# Shaping a nanobody against a Streptomyces peptidoglycan-binding protein

The starting design is a 120-residue nanobody that sits against a helix and nearby loops of a peptidoglycan-binding domain-containing protein from Streptomyces.

Target sequence: MSGPAAPAAAPSSASSTSASATGSTPQATSWRTSDTLRSGDSGPEVTELQQRLAEASLYTGPMDGTYSESVEDAVRAFQRDRHVRGDPRGAYGPNTRRALESETQEP

Starting nanobody: QVQLQESGGGLVQAGGSLRLSCAASGSIFRIIYTGWYRQAPGKQRELLASILSNGSTEYADSVKDRFTISRDNAKNTVYLQINSLKPEDTAVYYCNSLIRTSSGRLRFYWGQGTQVTVSS

Predicted structure:
Amino acid sequence: MSGPAAPAAAPSSASSTSASATGSTPQATSWRTSDTLRSGDSGPEVTELQQRLAEASLYTGPMDGTYSESVEDAVRAFQRDRHVRGDPRGAYGPNTRRALESETQEP
Amino acid sequence: QVQLQESGGGLVQAGGSLRLSCAASGSIFRIIYTGWYRQAPGKQRELLASILSNGSTEYADSVKDRFTISRDNAKNTVYLQINSLKPEDTAVYYCNSLIRTSSGRLRFYWGQGTQVTVSS
């Protein structure tokens, strides 16, 4: 008769957090949402925004994937003209995205 | 397939004029946006003028008194009239269009460029 081997217990572990510290000041930009595009952002999501704003007749700048002042102005104009609420003015947040996507076509 | 072709460039004396054309061909439903750019050697490409499907236009400050963008929807062609040309306008001129194709896809297209050379 052989007995089964006992299973090994997993070690519990202390998680070690590398505390850097305490006195760090967390600053710079306090507020970000993961789905909002804003001035300084770049990438294919900004290129899509530029395309949709041009389809809505609000953006005449370069289609370069950079969230410039011209993109910000077009987003602000869209928010004003469509009475979008709930997003920062000039930033492409979830409410603005929903409204713009409802009147433009996916690329 | 959709293609853009620029034409109308060439050698011109300072003070002269040219009309550049950006003709789109292929299965096109609608041209949403066209931008005219130029690039001189050693410089970055710069946007000079743009036009939307509703006719709205925008111009770079450096050219707004001398350049005019227009479109002919029946020919799927966008024009750039460039007047009072100066040697510093020497560059390759490109068009870039955002086009909805007949299959419904939205795509950017670039032309191959047309050289403009302004002699003094």

The nanobody's CDR1, CDR2 and framework cover the target loop from S57 to M63. CDR1 and CDR2 also meet the target helix carrying Q51, A54 and E55, while CDR3 reaches both this helix and the target's tail.

All structures and outcomes here come from computation, with nothing measured in a lab. Numbering runs sequentially along each chain rather than by an antibody scheme. Substitutions are always in the nanobody, and each mutant is built from and compared with the working design, the best so far.

## 1. Position 33

Y33 in CDR1 rests on target T60, G61 and M63 and hydrogen-bonds to the G61 backbone. What does Y to K at position 33 do?

Prediction: The substitution is computed to be strongly unfavorable, and no reliable pose emerges. A flexible, charged lysine probably cannot replace the ring's broad packing surface.

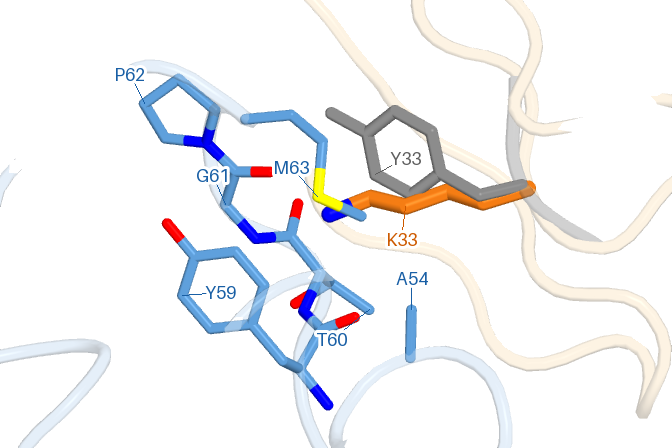
Y to K at position 33 near target T60, G61 and M63, with the old side chain gray, the new one orange and target residues blue. Here and below, any dashes link polar atoms that lie close in one sampled model; the discussion ignores those that don't recur across predictions.

## 2. Position 100

R100 in CDR3 forms a salt bridge with target E55 and touches target Q105. How does R to H at position 100 fare?

Prediction: The mutant is less likely to bind, by the model, and its placement is uncertain. Histidine, shorter and mostly neutral, may fail to sustain the salt bridge.

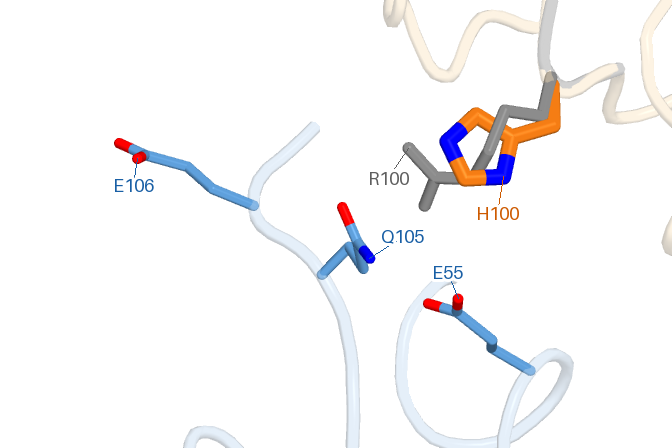
R to H at position 100 near target E55 and Q105.

## 3. Positions 58 and 106

E58 in CDR2 packs against and hydrogen-bonds to target T60, while L106 in CDR3 touches target P107. What follows from E to D at position 58 with L to E at position 106?

Prediction: The pair comes out behind, without a dependable pose. Shorter reach or a charge replacing a nonpolar contact could be responsible.

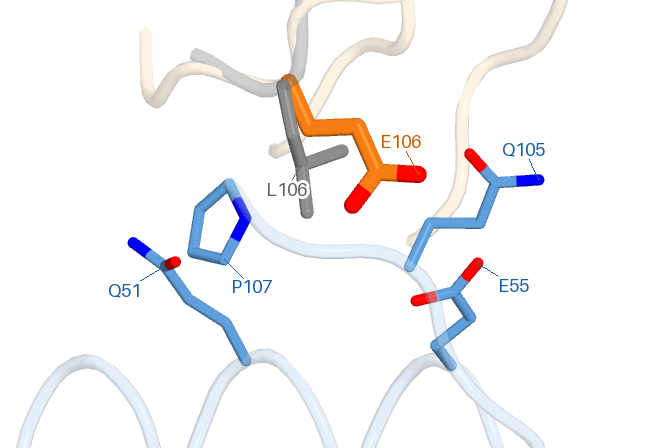
L to E at position 106 near target Q105 and P107.

## 4. Position 58

E58 still has its hydrogen bond to target T60. What about E to Y at position 58?

Prediction: This is computed to be favorable and becomes the working design. Tyrosine only grazes T60, so the contacts do not explain the gain.

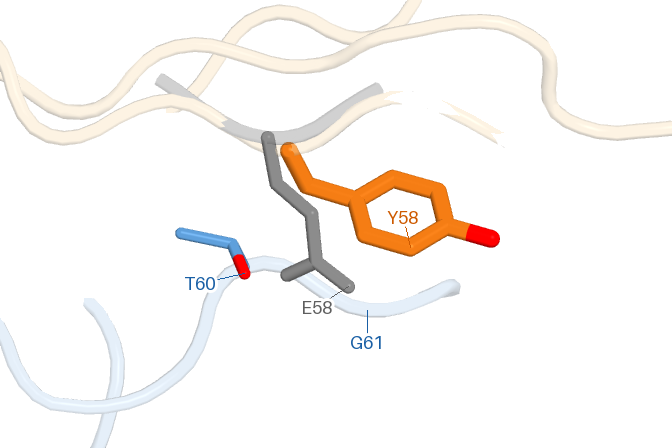
E to Y at position 58 near target T60 and G61.

## 5. Position 33

Y33 both packs against the target loop and bonds to its backbone. What is the effect of Y to Q at position 33?

Prediction: The mutant falls far behind. The pose moves, and glutamine hydrogen-bonds to the backbone of target T60 and G61. These bonds apparently cannot make up for the ring's packing.

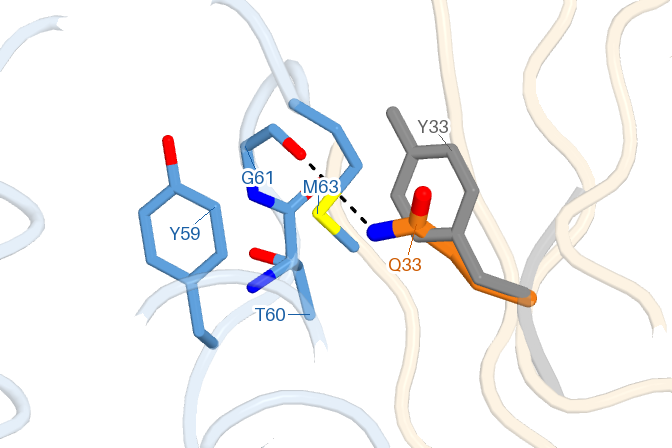
Y to Q at position 33 near target T60, G61 and M63.

## 6. Positions 101 and 106

In CDR3, T101 has no lasting target contact, and L106 lies against target P107. How do T to S at position 101 and L to V at position 106 fare together?

Prediction: The mutant is more likely to bind, by the model, and both substitutions are kept. V106 meets target Q105, S101 stays off the target, and nanobody Y33 takes over from I32 against target A54. The interface may settle better, though neither substitution can be credited alone.

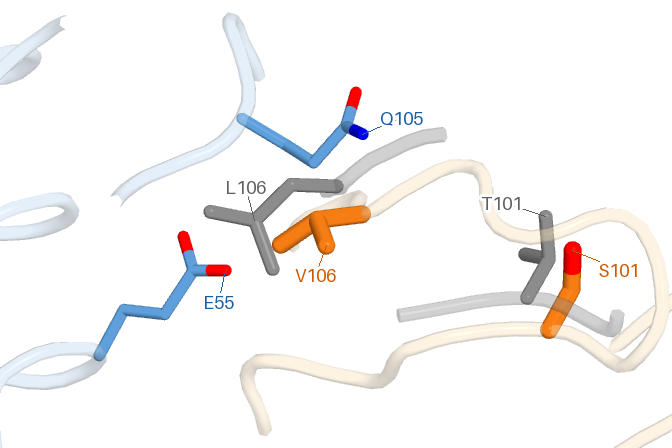
L to V at position 106 and T to S at position 101, with target E55 and Q105.

## 7. Position 30

R30 in CDR1 makes no consistent contact with the target. Does R to S at position 30 matter?

Prediction: It is computed to be unfavorable. Serine is also out of contact, so the interface offers no explanation.

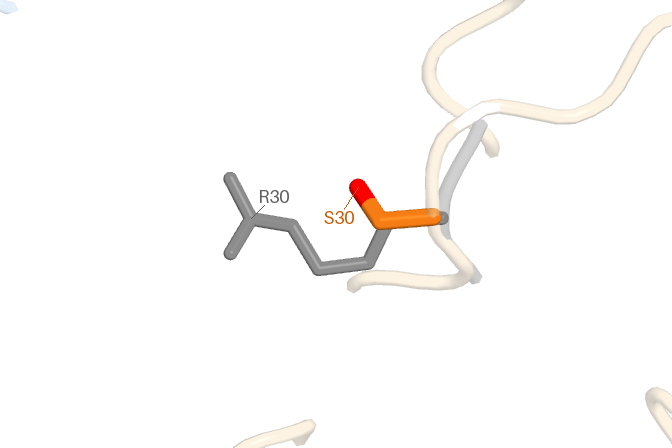
R to S at position 30, with no target residue near enough to draw.

## 8. Positions 32 and 54

I32 in CDR1 leans on target E55, and N54 in CDR2 now just brushes target S57. What comes of I to N at position 32 with N to Q at position 54?

Prediction: The mutant comes out behind. N32 still touches E55, Q54 hydrogen-bonds to S57, and nanobody L52 gains target Y59. Losing isoleucine's nonpolar surface may outweigh these additions, but the two effects cannot be separated.

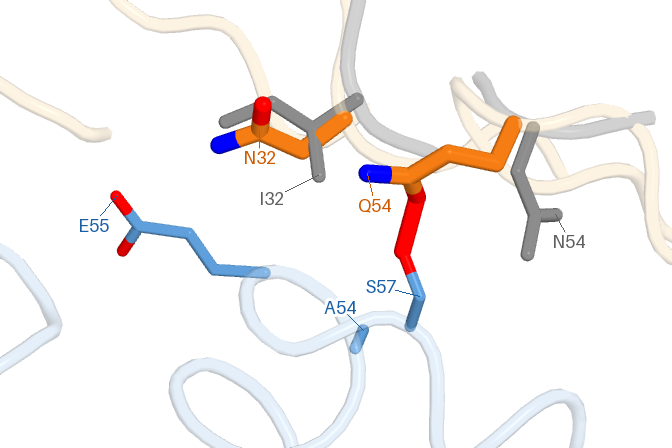
I to N at position 32 and N to Q at position 54, near target A54, E55 and S57.

## 9. Position 108

F108 in CDR3 packs against target Q51 and M63. What does F to L at position 108 bring?

Prediction: The mutant comes out far ahead and becomes the working design. Leucine keeps M63 and gives up Q51. A smaller nonpolar side chain may fit the methionine with less crowding.

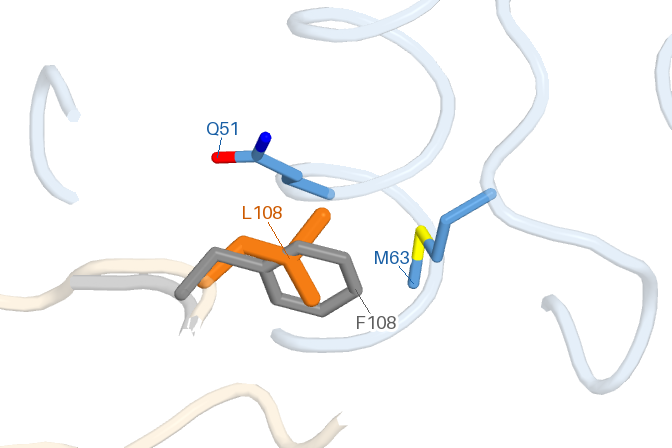
F to L at position 108 near target Q51 and M63.

## 10. Position 96

N96, at the base of CDR3, lightly touches target M63. How about N to A at position 96?

Prediction: The model finds this very harmful and gives no trustworthy pose. So faint a contact hardly explains that; asparagine might support the shape of CDR3.

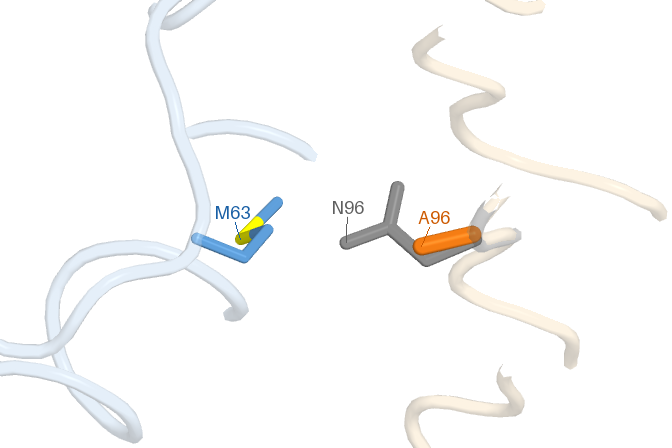
N to A at position 96 near target M63.

## 11. Position 52

L52 in CDR2 nestles against target A54, S57 and T60, where helix meets loop. What happens with L to F at position 52?

Prediction: Binding is much less likely, by the model, and the pose is unresolved. The ring is probably too bulky for this corner.

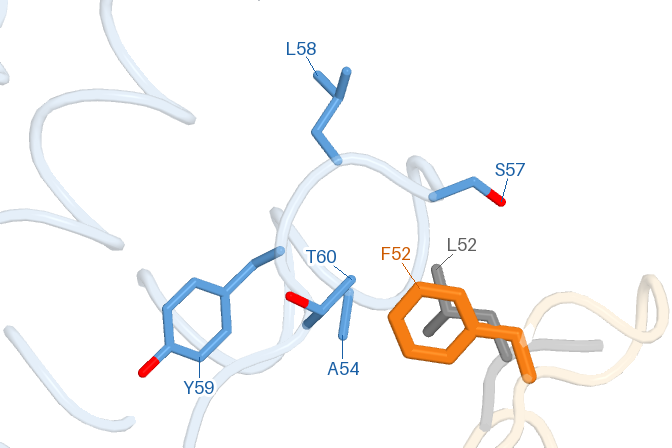
L to F at position 52 near target A54, S57 and T60.

## 12. Positions 33 and 58

Y33 now covers target A54, T60 and M63 and bonds to the G61 backbone, while Y58 skims target T60. What of Y to L at position 33 with Y to I at position 58?

Prediction: The pair is computed to be highly unfavorable, with no convincing pose. Leucine lacks tyrosine's ring and hydroxyl, but either substitution could cause the loss.

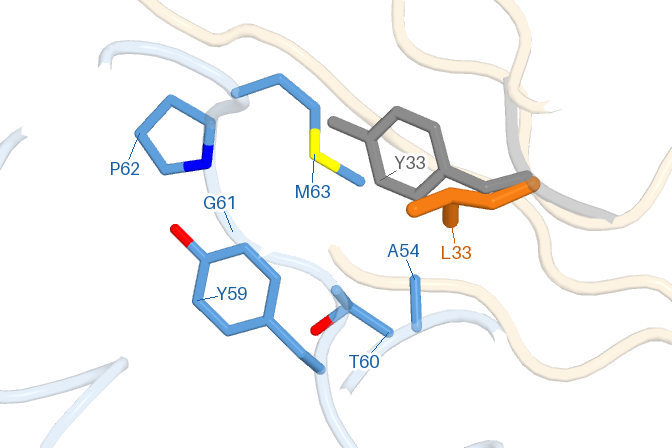
Y to L at position 33 near target A54, T60, G61 and M63.

## 13. Position 58

Y58 makes only glancing contact with target T60. What does Y to S at position 58 do?

Prediction: The mutant comes out behind, even though serine packs against T60. Closer contact there is apparently not what this position needs.

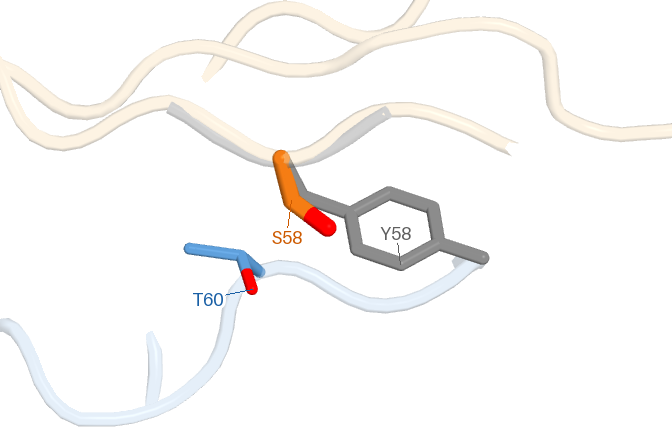
Y to S at position 58 near target T60.

## 14. Position 50

S50 in CDR2 hydrogen-bonds to the backbone of target T60. How does S to F at position 50 fare?

Prediction: It is computed to be very harmful. Phenylalanine packs on target A54 and T60, but the pose changes and nanobody Y33 loses both those contacts and its bond to target G61. The new ring seems to displace it.

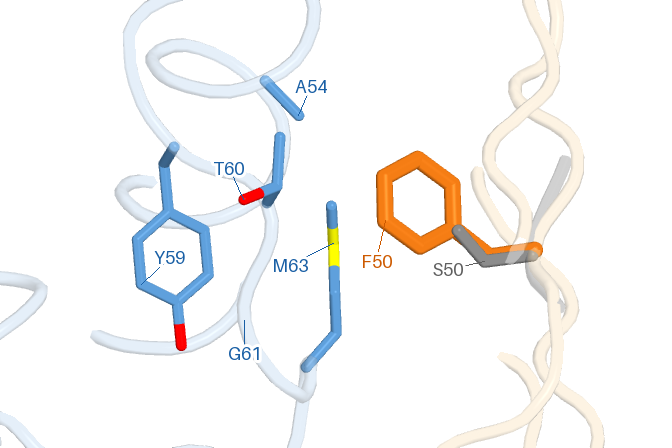
S to F at position 50 near target A54, T60 and G61.

## 15. Position 52

L52 touches target A54, S57 and T60. What follows from L to I at position 52?

Prediction: The substitution is computed to be harmless but no better, so leucine stays. Isoleucine keeps S57 and T60 while losing A54; similar size and nonpolar character probably suffice.

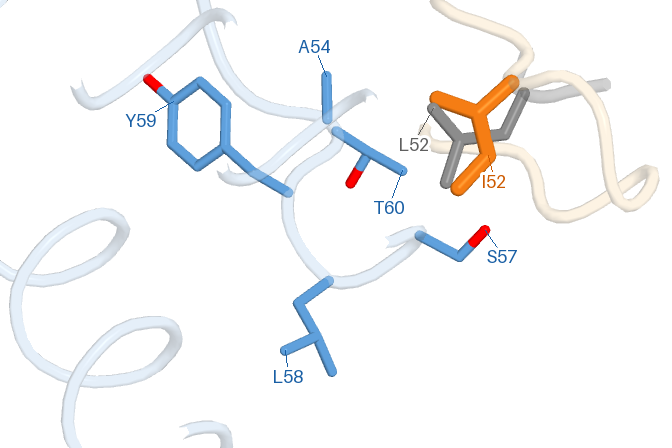
L to I at position 52 near target A54, S57 and T60.

## 16. Position 50

S50 offers a hydroxyl to the backbone of target T60. What about S to Y at position 50?

Prediction: The mutant lands far behind. Tyrosine bonds to the target Y59 backbone and packs on T60 in an altered pose. Nanobody I32 trades target E55 for Q51 and P107, and L52 gains E55, but Y33 loses target A54 and T60. Bulk again seems to be the problem.

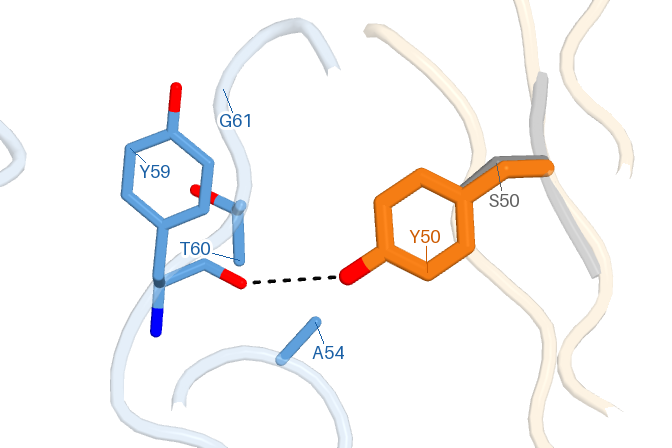
S to Y at position 50 near target Y59 and T60.

## 17. Position 58

Y58 sits at the fringe of target T60. What does Y to I at position 58 do alone?

Prediction: It is computed to be strongly unfavorable, so it could account for the loss in mutant 12. Isoleucine packs on T60, while nanobody V106 loses target Q105. Why tyrosine does better remains unclear.

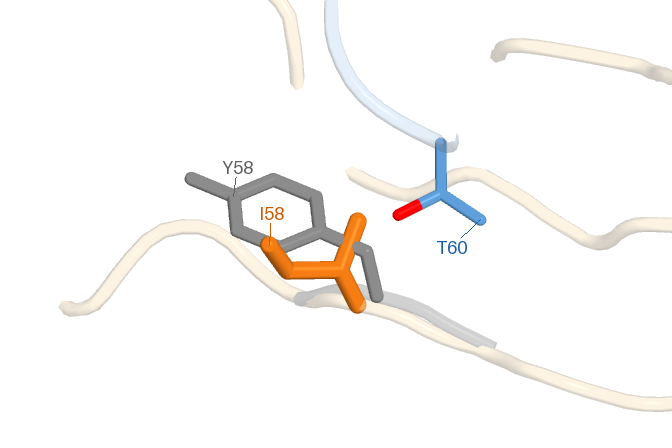
Y to I at position 58 near target T60.

## 18. Position 52

L52 fills the corner formed by target A54, S57 and T60. What is the effect of L to R at position 52?

Prediction: The mutant is far less likely to bind, by the model, and has no credible pose. Long, charged arginine probably suits this compact, uncharged spot poorly.

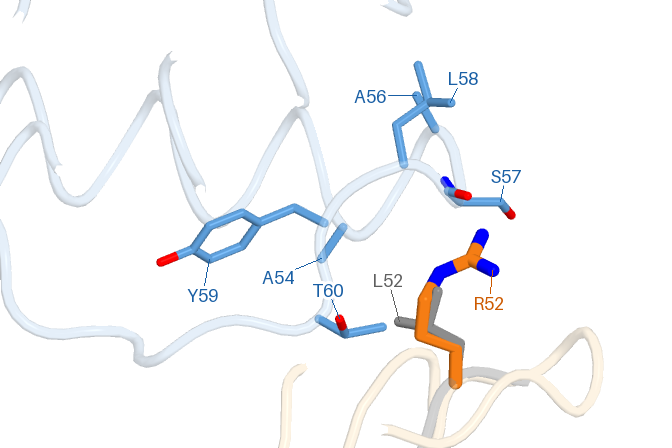
L to R at position 52 near target A54, S57 and T60.

## The final design

The best design is mutant 9, which carries E to Y at position 58, T to S at position 101, L to V at position 106 and F to L at position 108. It comes out far ahead of the start in the prediction, with a confidently modelled interface.

Final nanobody: QVQLQESGGGLVQAGGSLRLSCAASGSIFRIIYTGWYRQAPGKQRELLASILSNGSTYYADSVKDRFTISRDNAKNTVYLQINSLKPEDTAVYYCNSLIRSSSGRVRLYWGQGTQVTVSS

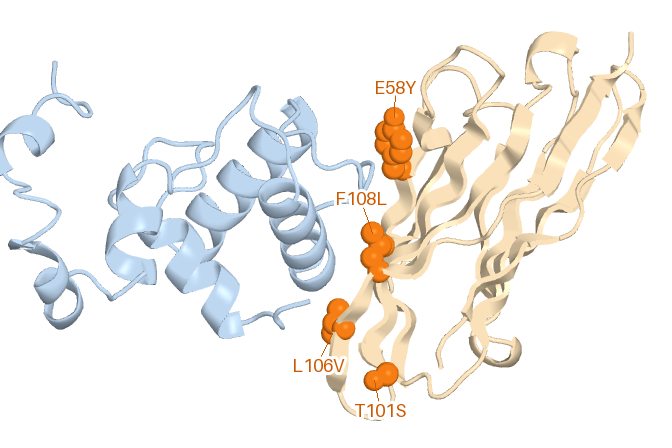
The final complex, with the target pale blue, the nanobody pale orange and side chains that differ from the start as orange spheres.

## What this target wants

The predictions favor a close fit along the target's T60 to M63 loop and the adjoining helix. At the center, they favor tyrosine at nanobody position 33 for packing and backbone bonding, a small serine at 50, leucine or isoleucine at 52, and leucine over phenylalanine at 108. Framework Y37 and L47 cover target P62, with Y37 also bonding to the target M63 backbone. Nanobody I32, L98 and V106 meet target E55, Q51 and Q105, respectively.

The predictions also favor nanobody R30, Y58 and N96 despite little or no contact, and arginine over histidine at 100, although its salt bridge is not among the final contacts. They argue against lysine or glutamine at 33, aromatic rings at 50, phenylalanine or arginine at 52, and serine or isoleucine at 58. New contacts appear to be a poor trade when they cost nanobody Y33 its packing.